The target is a YlxR family protein from Cyanophyceae.

Target sequence: MKPQHRRCLSCRKVAPKNEFWRIVRVYPSRQIQLDQGMGRSAYLCPQASCLQAARQKNRLGRALKAPVPDAVYEQLLARLVHSV

Starting binder: MTPEEAFKLYEENEEKALKAAKEFLKDKEFVKFIEDLFELHQAGVSDEEIYNYLKKNFKGGIAGEFVLNLEDNEAAENLFFDLLELYYEWKKSQ

Predicted complex (target, then binder):
Amino acid sequence: MKPQHRRCLSCRKVAPKNEFWRIVRVYPSRQIQLDQGMGRSAYLCPQASCLQAARQKNRLGRALKAPVPDAVYEQLLARLVHSV
Amino acid sequence: MTPEEAFKLYEENEEKALKAAKEFLKDKEFVKFIEDLFELHQAGVSDEEIYNYLKKNFKGGIAGEFVLNLEDNEAAENLFFDLLELYYEWKKSQ
């Protein structure tokens, strides 16, 4: 993988990490946090299809090995609704 | 097994890679790398400053290969934090 590149959990697109949302399971609290934090991470394209696919069958929770609160999905959805 | 081999294995099977990579925790310099990164994060130091410090202070061996790959390689990032969690959970049980 090229330097500073990541892969979308849903569509598998490889791109510079700043093109993705970062979802982090923070250590040691194991809380799920957006963008910043120290811990296991997953990356998503900022688009509805990738978000929806990550939510289906708990793919994001499986990738982070932790439950992902509905509030996290609501915050990401809000980003899409308000994006310009 | 080298860190690079572990990163490639992690992309195929995370559990298998973590089991094999546990031996990295026997390396005192790599453990120091884990501890320094954790303590700097706990102190509120930015990711950029942490990586700059680690690059200056860890130039070879297992730690050196991890610092070269943490920003650049997703498998290295997640394997590292899996190992960090394993190390600190082990310390809590002592």

Every structure here is computed, and every effect comes from comparing predicted interfaces, with nothing measured.

## Mutant 1: L70->E + D82->L

I'd call the binder substitutions L70->E + D82->L a heavy loser for predicted binding. L70 only grazes the target's R6, while D82, on the binder's sixth helix, forms a salt bridge with the target's R40. The mutant cannot be placed on the target with any confidence. Losing the salt bridge is the likelier cause, though the pair can't be separated. The starting design remains the incumbent.

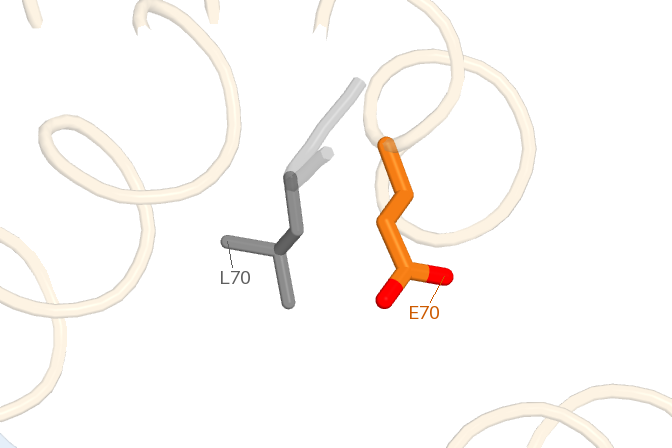
L70->E laid onto the earlier design's pose, with the old side chain gray, the new one orange and no target residue (blue in these close-ups) near enough to draw. The close-ups each come from a single predicted structure, whose polar contacts are dashed; the text counts only contacts that most of the models share.

## Mutant 2: F38->Y

Basically, F38->Y pushes predicted binding nowhere. The phenylalanine, on the binder's third helix, rests against the target's Y27, and tyrosine does the same. Its extra hydroxyl finds no hydrogen-bond partner on the target, so F38 stays.

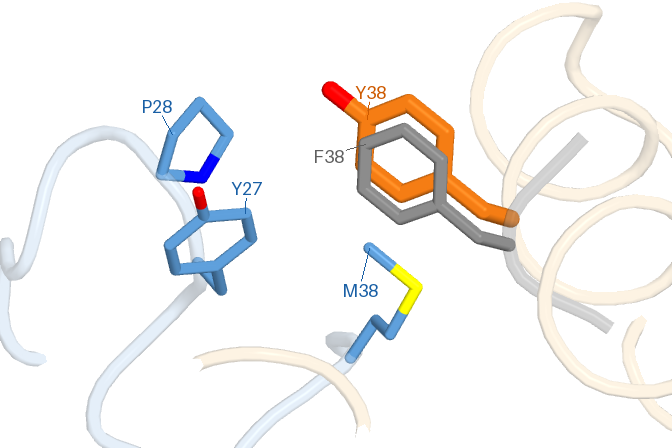
F38->Y with the target's Y27, P28 and M38.

## Mutant 3: E74->H

Predicted binding strength for E74->H seems higher than for the incumbent. The glutamate, early in the sixth helix, lies against the target's R6 and Y43 and hydrogen-bonds to the backbone of R7. Histidine keeps the packing but bonds instead to the target's S41, through side chain and backbone, and the binder's E77 picks up S41 too. The glutamate had no salt bridge to lose, and a flat, polar ring probably suits this spot better. H74 is carried forward.

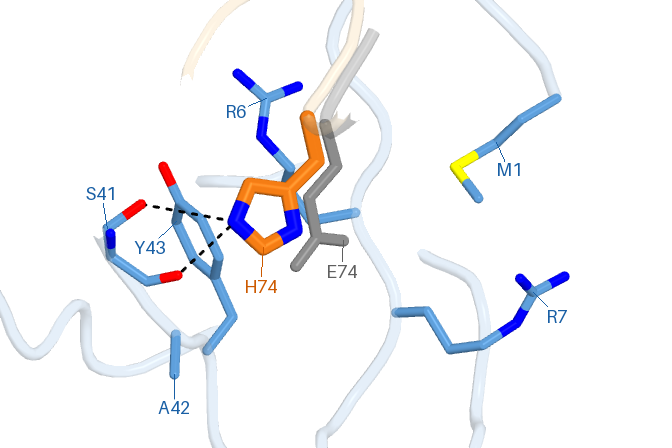
E74->H with the target's R6, R7, S41 and Y43 among the surrounding residues.

## Mutant 4: L84->A

In terms of predicted binding, L84->A is an improvement over the incumbent. Alanine still touches the target's Y27, as leucine did, but the surroundings shift. The binder's L37, H41 and Y51 gain packing on the target's Y27, P28 and M38, respectively. Meanwhile, binder E14 and E77 lose salt bridges to target K65 and R6, and the backbone of binder L70 lets go of R6. My reading is that the smaller side chain lets the Y27 loop settle against the third helix. A84 is kept.

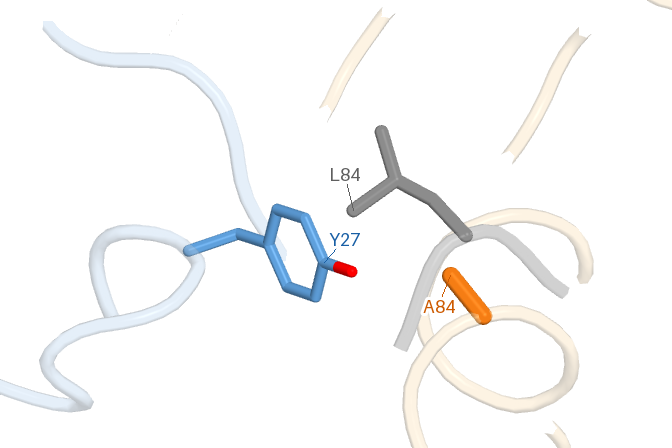
L84->A beside the target's Y27.

## Mutant 5: H74->Q

I'd call H74->Q a loser for predicted binding. Glutamine still lies against the target's R6 and Y43, but gives up S41 for the R7 backbone, much like the original glutamate. The binder's L37, F38 and H41 also lose packing on target Y27 and P28. New contacts from binder E77 to R6 and Y43, and from binder Y88 to Y27, apparently don't compensate. H74 stays.

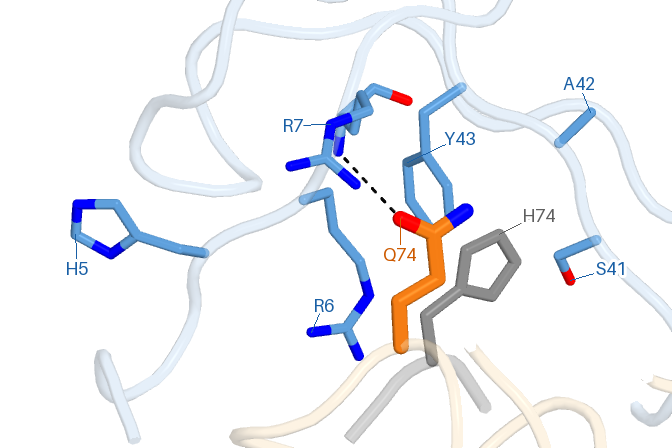
H74->Q with the target's R6, R7, S41, Y43 and their neighbors.

## Mutant 6: D47->T + E71->Q

Basically, D47->T + E71->Q pushes predicted binding downward. On the fourth helix, threonine packs against the target's M38 as aspartate did. On the fifth, position 71 keeps its backbone-mediated hydrogen bonds to target R6 and K17 but loses the one to Q4. Each substitution removes a negative charge facing a basic target, which may matter, but neither can be blamed individually. Both are dropped.

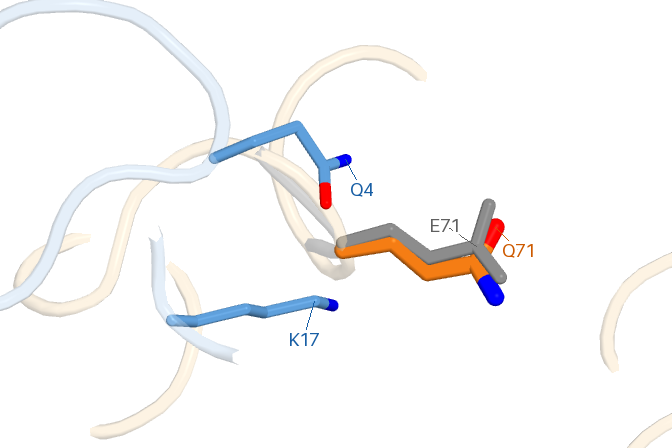
E71->Q with the target's Q4 and K17.

## Mutant 7: F38->H + E77->N

Binding strength for F38->H + E77->N is predicted to be higher than for the incumbent. H38 keeps the phenylalanine's packing on the target's Y27 and P28 and adds a hydrogen bond to Y27. N77 trades the glutamate's salt bridge to target R22 and hydrogen bond to S41 for a hydrogen bond to the G39 backbone.

Elsewhere, binder E14 regains target K65, while binder E71, D72 and H74 lose contacts with target Q4, P3 and the S41 backbone, respectively. Either new hydrogen bond could be responsible for the gain, and both substitutions go forward.

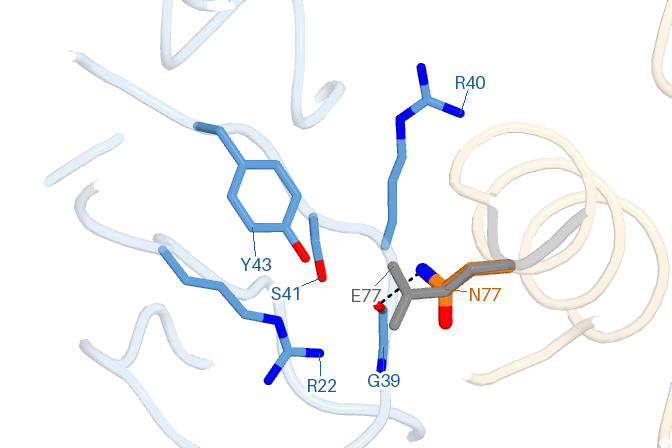
E77->N with the target's R22, G39, R40, S41 and Y43.

## Mutant 8: N77->K

In terms of predicted binding, N77->K is a long step backward. The hydrogen bond to the target's G39 backbone disappears, and the lysine puts a positive charge near target R22, where glutamate once made a salt bridge. Repulsion is the natural inference. New contacts from binder H41 to the target's Y27 backbone and from binder D82 to target R25 don't rescue it, so N77 stays.

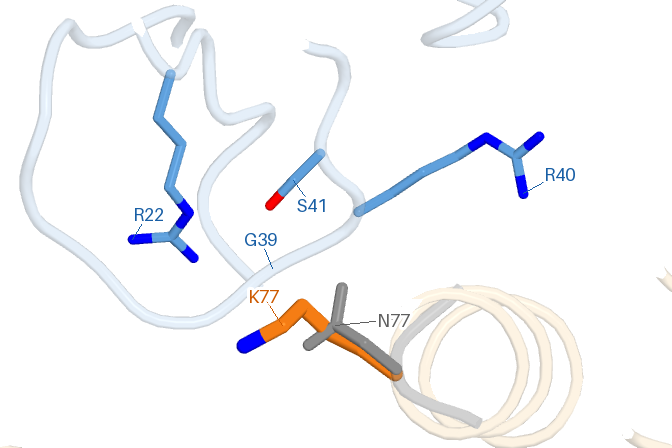
N77->K with the target's R22, G39, R40 and S41.

## Mutant 9: N73->S

I'd call N73->S neutral for predicted binding. Position 73 is in the loop before the sixth helix, and either side chain only brushes the target's R6. The binder's E71 and D72 recover their contacts with target Q4 and P3 to no evident benefit, suggesting that these count for little. The incumbent stands.

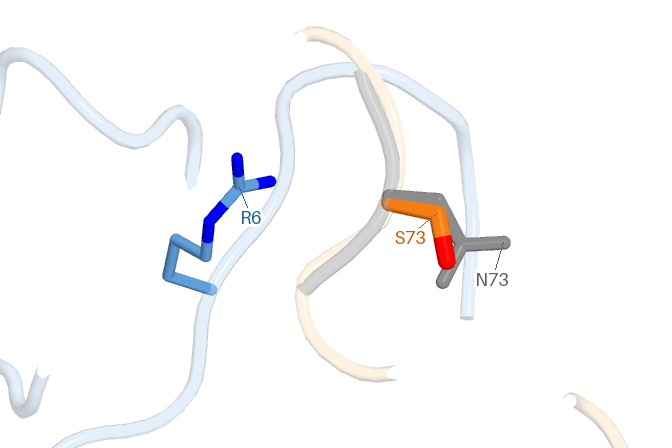
N73->S beside the target's R6.

## Mutant 10: N73->S + H74->Q

Basically, N73->S + H74->Q leaves predicted binding where it was. S73 again skims the target's R6, Q74 packs on R6 and Y43 as histidine does, and binder E14 loses target K65. Why is glutamine tolerated now, when it hurt earlier? In this incumbent H74 no longer hydrogen-bonds to the target's S41, so there may be less to lose, though I can't exclude compensation by the serine. Neither substitution is kept.

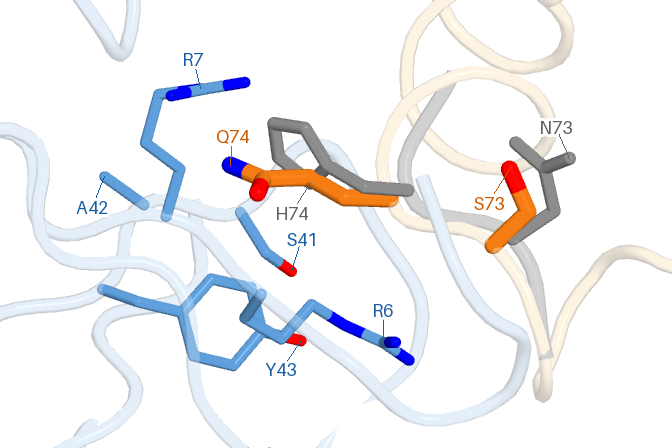
N73->S + H74->Q with the target's R6, R7, S41, A42 and Y43.

## Mutant 11: N77->S + D82->L

Predicted binding strength for N77->S + D82->L seems far lower than for the incumbent. Serine hardly reaches the target's G39 and loses the backbone hydrogen bond. Leucine replaces the salt bridges to target R40 and K65 with mere packing on K65. The binder's H41 and D47 also lose contacts with target M38. Both mutants carrying L82 fare badly, which points toward the aspartate without isolating it. The incumbent is unchanged.

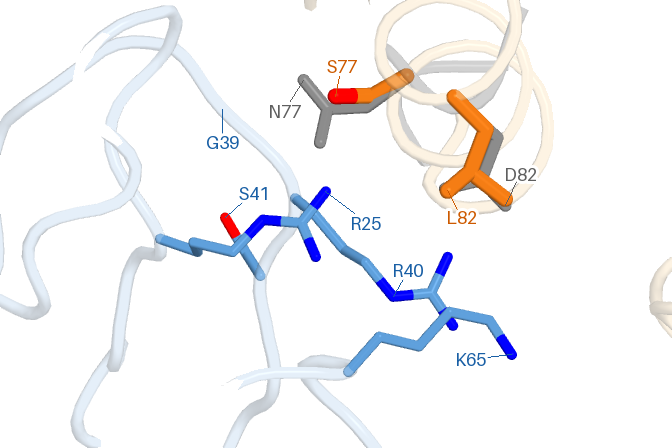
N77->S + D82->L with the target's R25, G39, R40, S41 and K65.

## Mutant 12: H74->E + N78->D

In terms of predicted binding, H74->E + N78->D is a major step backward. Yet E74 still packs on the target's R6 and Y43, and D78, like the asparagine, lies against target R40 and hydrogen-bonds to the S41 backbone. Binder D72 loses packing on target Q4, and binder D82 loses its salt bridge to K65.

These changes hardly explain so large a drop. Glutamate was already the poorer choice at 74, and carboxylates sitting in the interface without salt bridges may be costly to strip of water. Neither is carried forward.

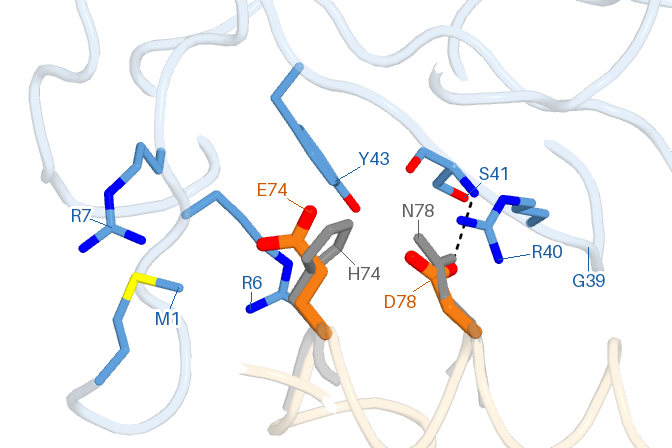
H74->E + N78->D with target residues including R6, R40, S41 and Y43.

## Mutant 13: N78->W

I'd call N78->W a bad loser for predicted binding. Tryptophan keeps the contacts with the target's R40 and S41 backbone and even reaches A63, while binder N77 gains a hydrogen bond to the S41 backbone. But one turn away, binder H74 comes off target R6 and Y43. I suspect the bulky indole levers that end of the helix away. N78 stays.

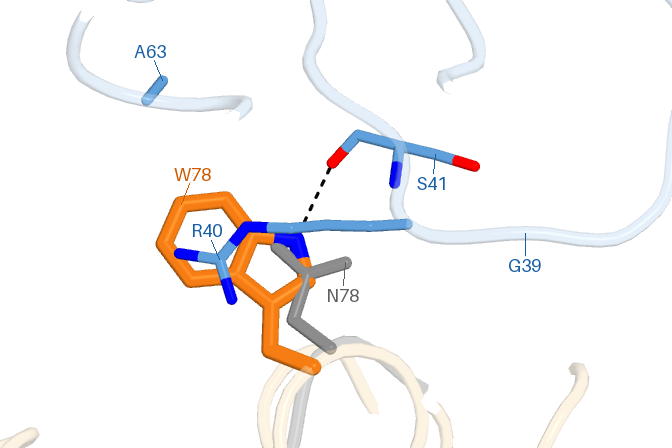
N78->W with the target's G39, R40, S41 and A63.

## Mutant 14: H38->F + F81->Y

Basically, H38->F + F81->Y moves predicted binding neither up nor down. F38 keeps the packing on the target's Y27 and P28 but cannot hydrogen-bond to Y27. Y81 covers target Y27, M38 and G39 as phenylalanine does, and extends to R40. Binder E14, D47 and E85 lose contacts with target K65, the M38 backbone and Y27, respectively. Either both substitutions are harmless or they offset each other. The incumbent stands.

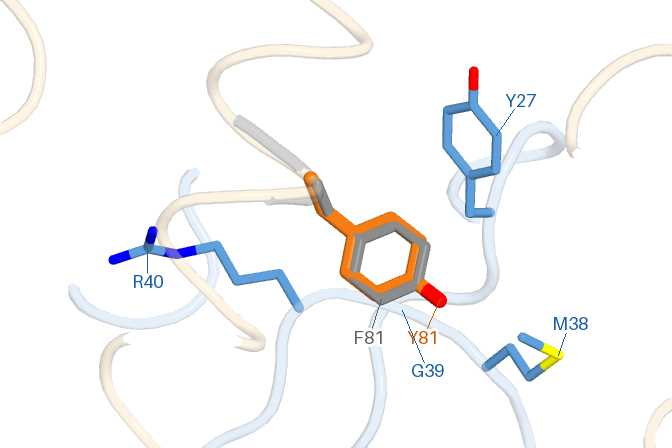
F81->Y with the target's Y27, M38, G39 and R40.

## Mutant 15: E85->K

Binding strength for E85->K is expected to be far lower than for the incumbent. The glutamate, further along the sixth helix, forms salt bridges with the target's R25 and R30 and lies against Y27. Lysine forfeits all of this and brings its positive charge close to R30, and binder E14 loses target K65. Attraction has most likely turned into repulsion, so E85 stays.

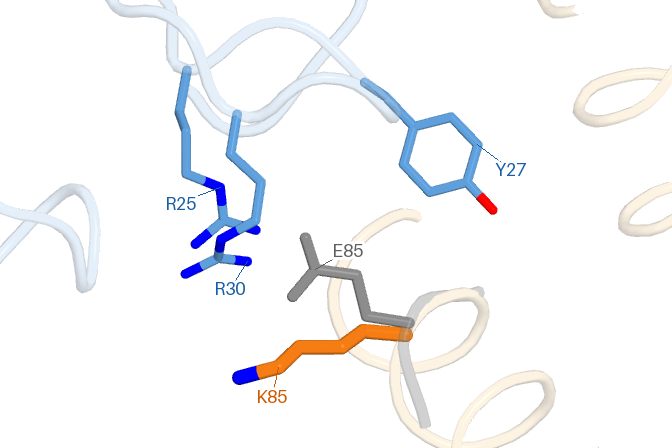
E85->K with the target's R25, Y27 and R30.

## Mutant 16: Y10->D

In terms of predicted binding, Y10->D is neither a gain nor a loss. The tyrosine, on the first helix, hydrogen-bonded to the target's R40 at the start but now only grazes it, and aspartate makes no stable contact. Binder E14 again loses target K65, a salt bridge that appears dispensable. Y10 is retained.

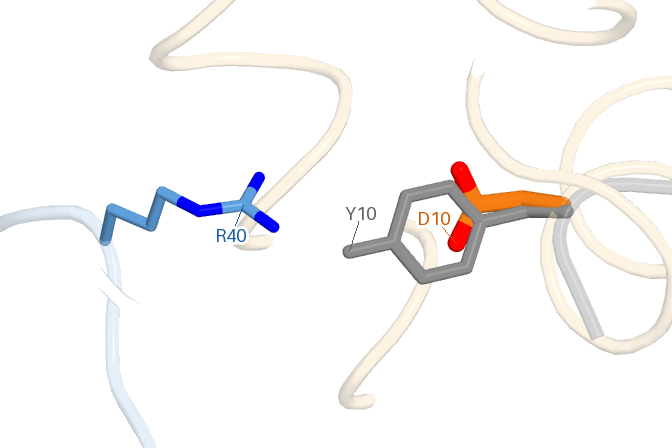
Y10->D beside the target's R40.

## What this target wants

The best design is mutant 7, which carries F38->H + E74->H + E77->N + L84->A. It is predicted to bind far better than the starting design, and its interface is modelled with confidence.

Final binder: MTPEEAFKLYEENEEKALKAAKEFLKDKEFVKFIEDLHELHQAGVSDEEIYNYLKKNFKGGIAGEFVLNLEDNHAANNLFFDLAELYYEWKKSQ

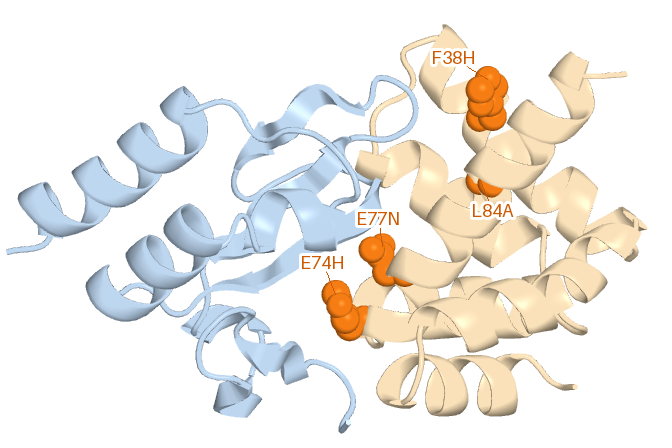
The final complex, with the target pale blue, the binder pale orange and the side chains that differ from the start as orange spheres.

The predictions favor a binder whose sixth helix carries the interface, with acids placed where they pair with the target's basic residues: E85 with R25 and R30, and D82, supported by E14, with R40 and K65. Along the target's G39 to Y43 stretch they favor compact, neutral, polar side chains. That means asparagines at binder positions 77 and 78 to hydrogen-bond to the backbone, and histidine at 74 against the target's R6 and Y43, with glutamine tolerated in one setting.

Around the target's Y27, P28 and M38, the favored arrangement has rings at binder positions 38 and 81, a small residue at 84, and packing from L37 and H41. Binder positions 10 and 73 seem to matter little.

The predictions argue against lysine at 77 or 85, where it faces target arginines, and against tryptophan's bulk at 78. On the evidence of paired substitutions, they also discourage leucine at 82 and acids at 74 and 78 together. Basic as this target is, negative charge seems most useful where it finds a partner.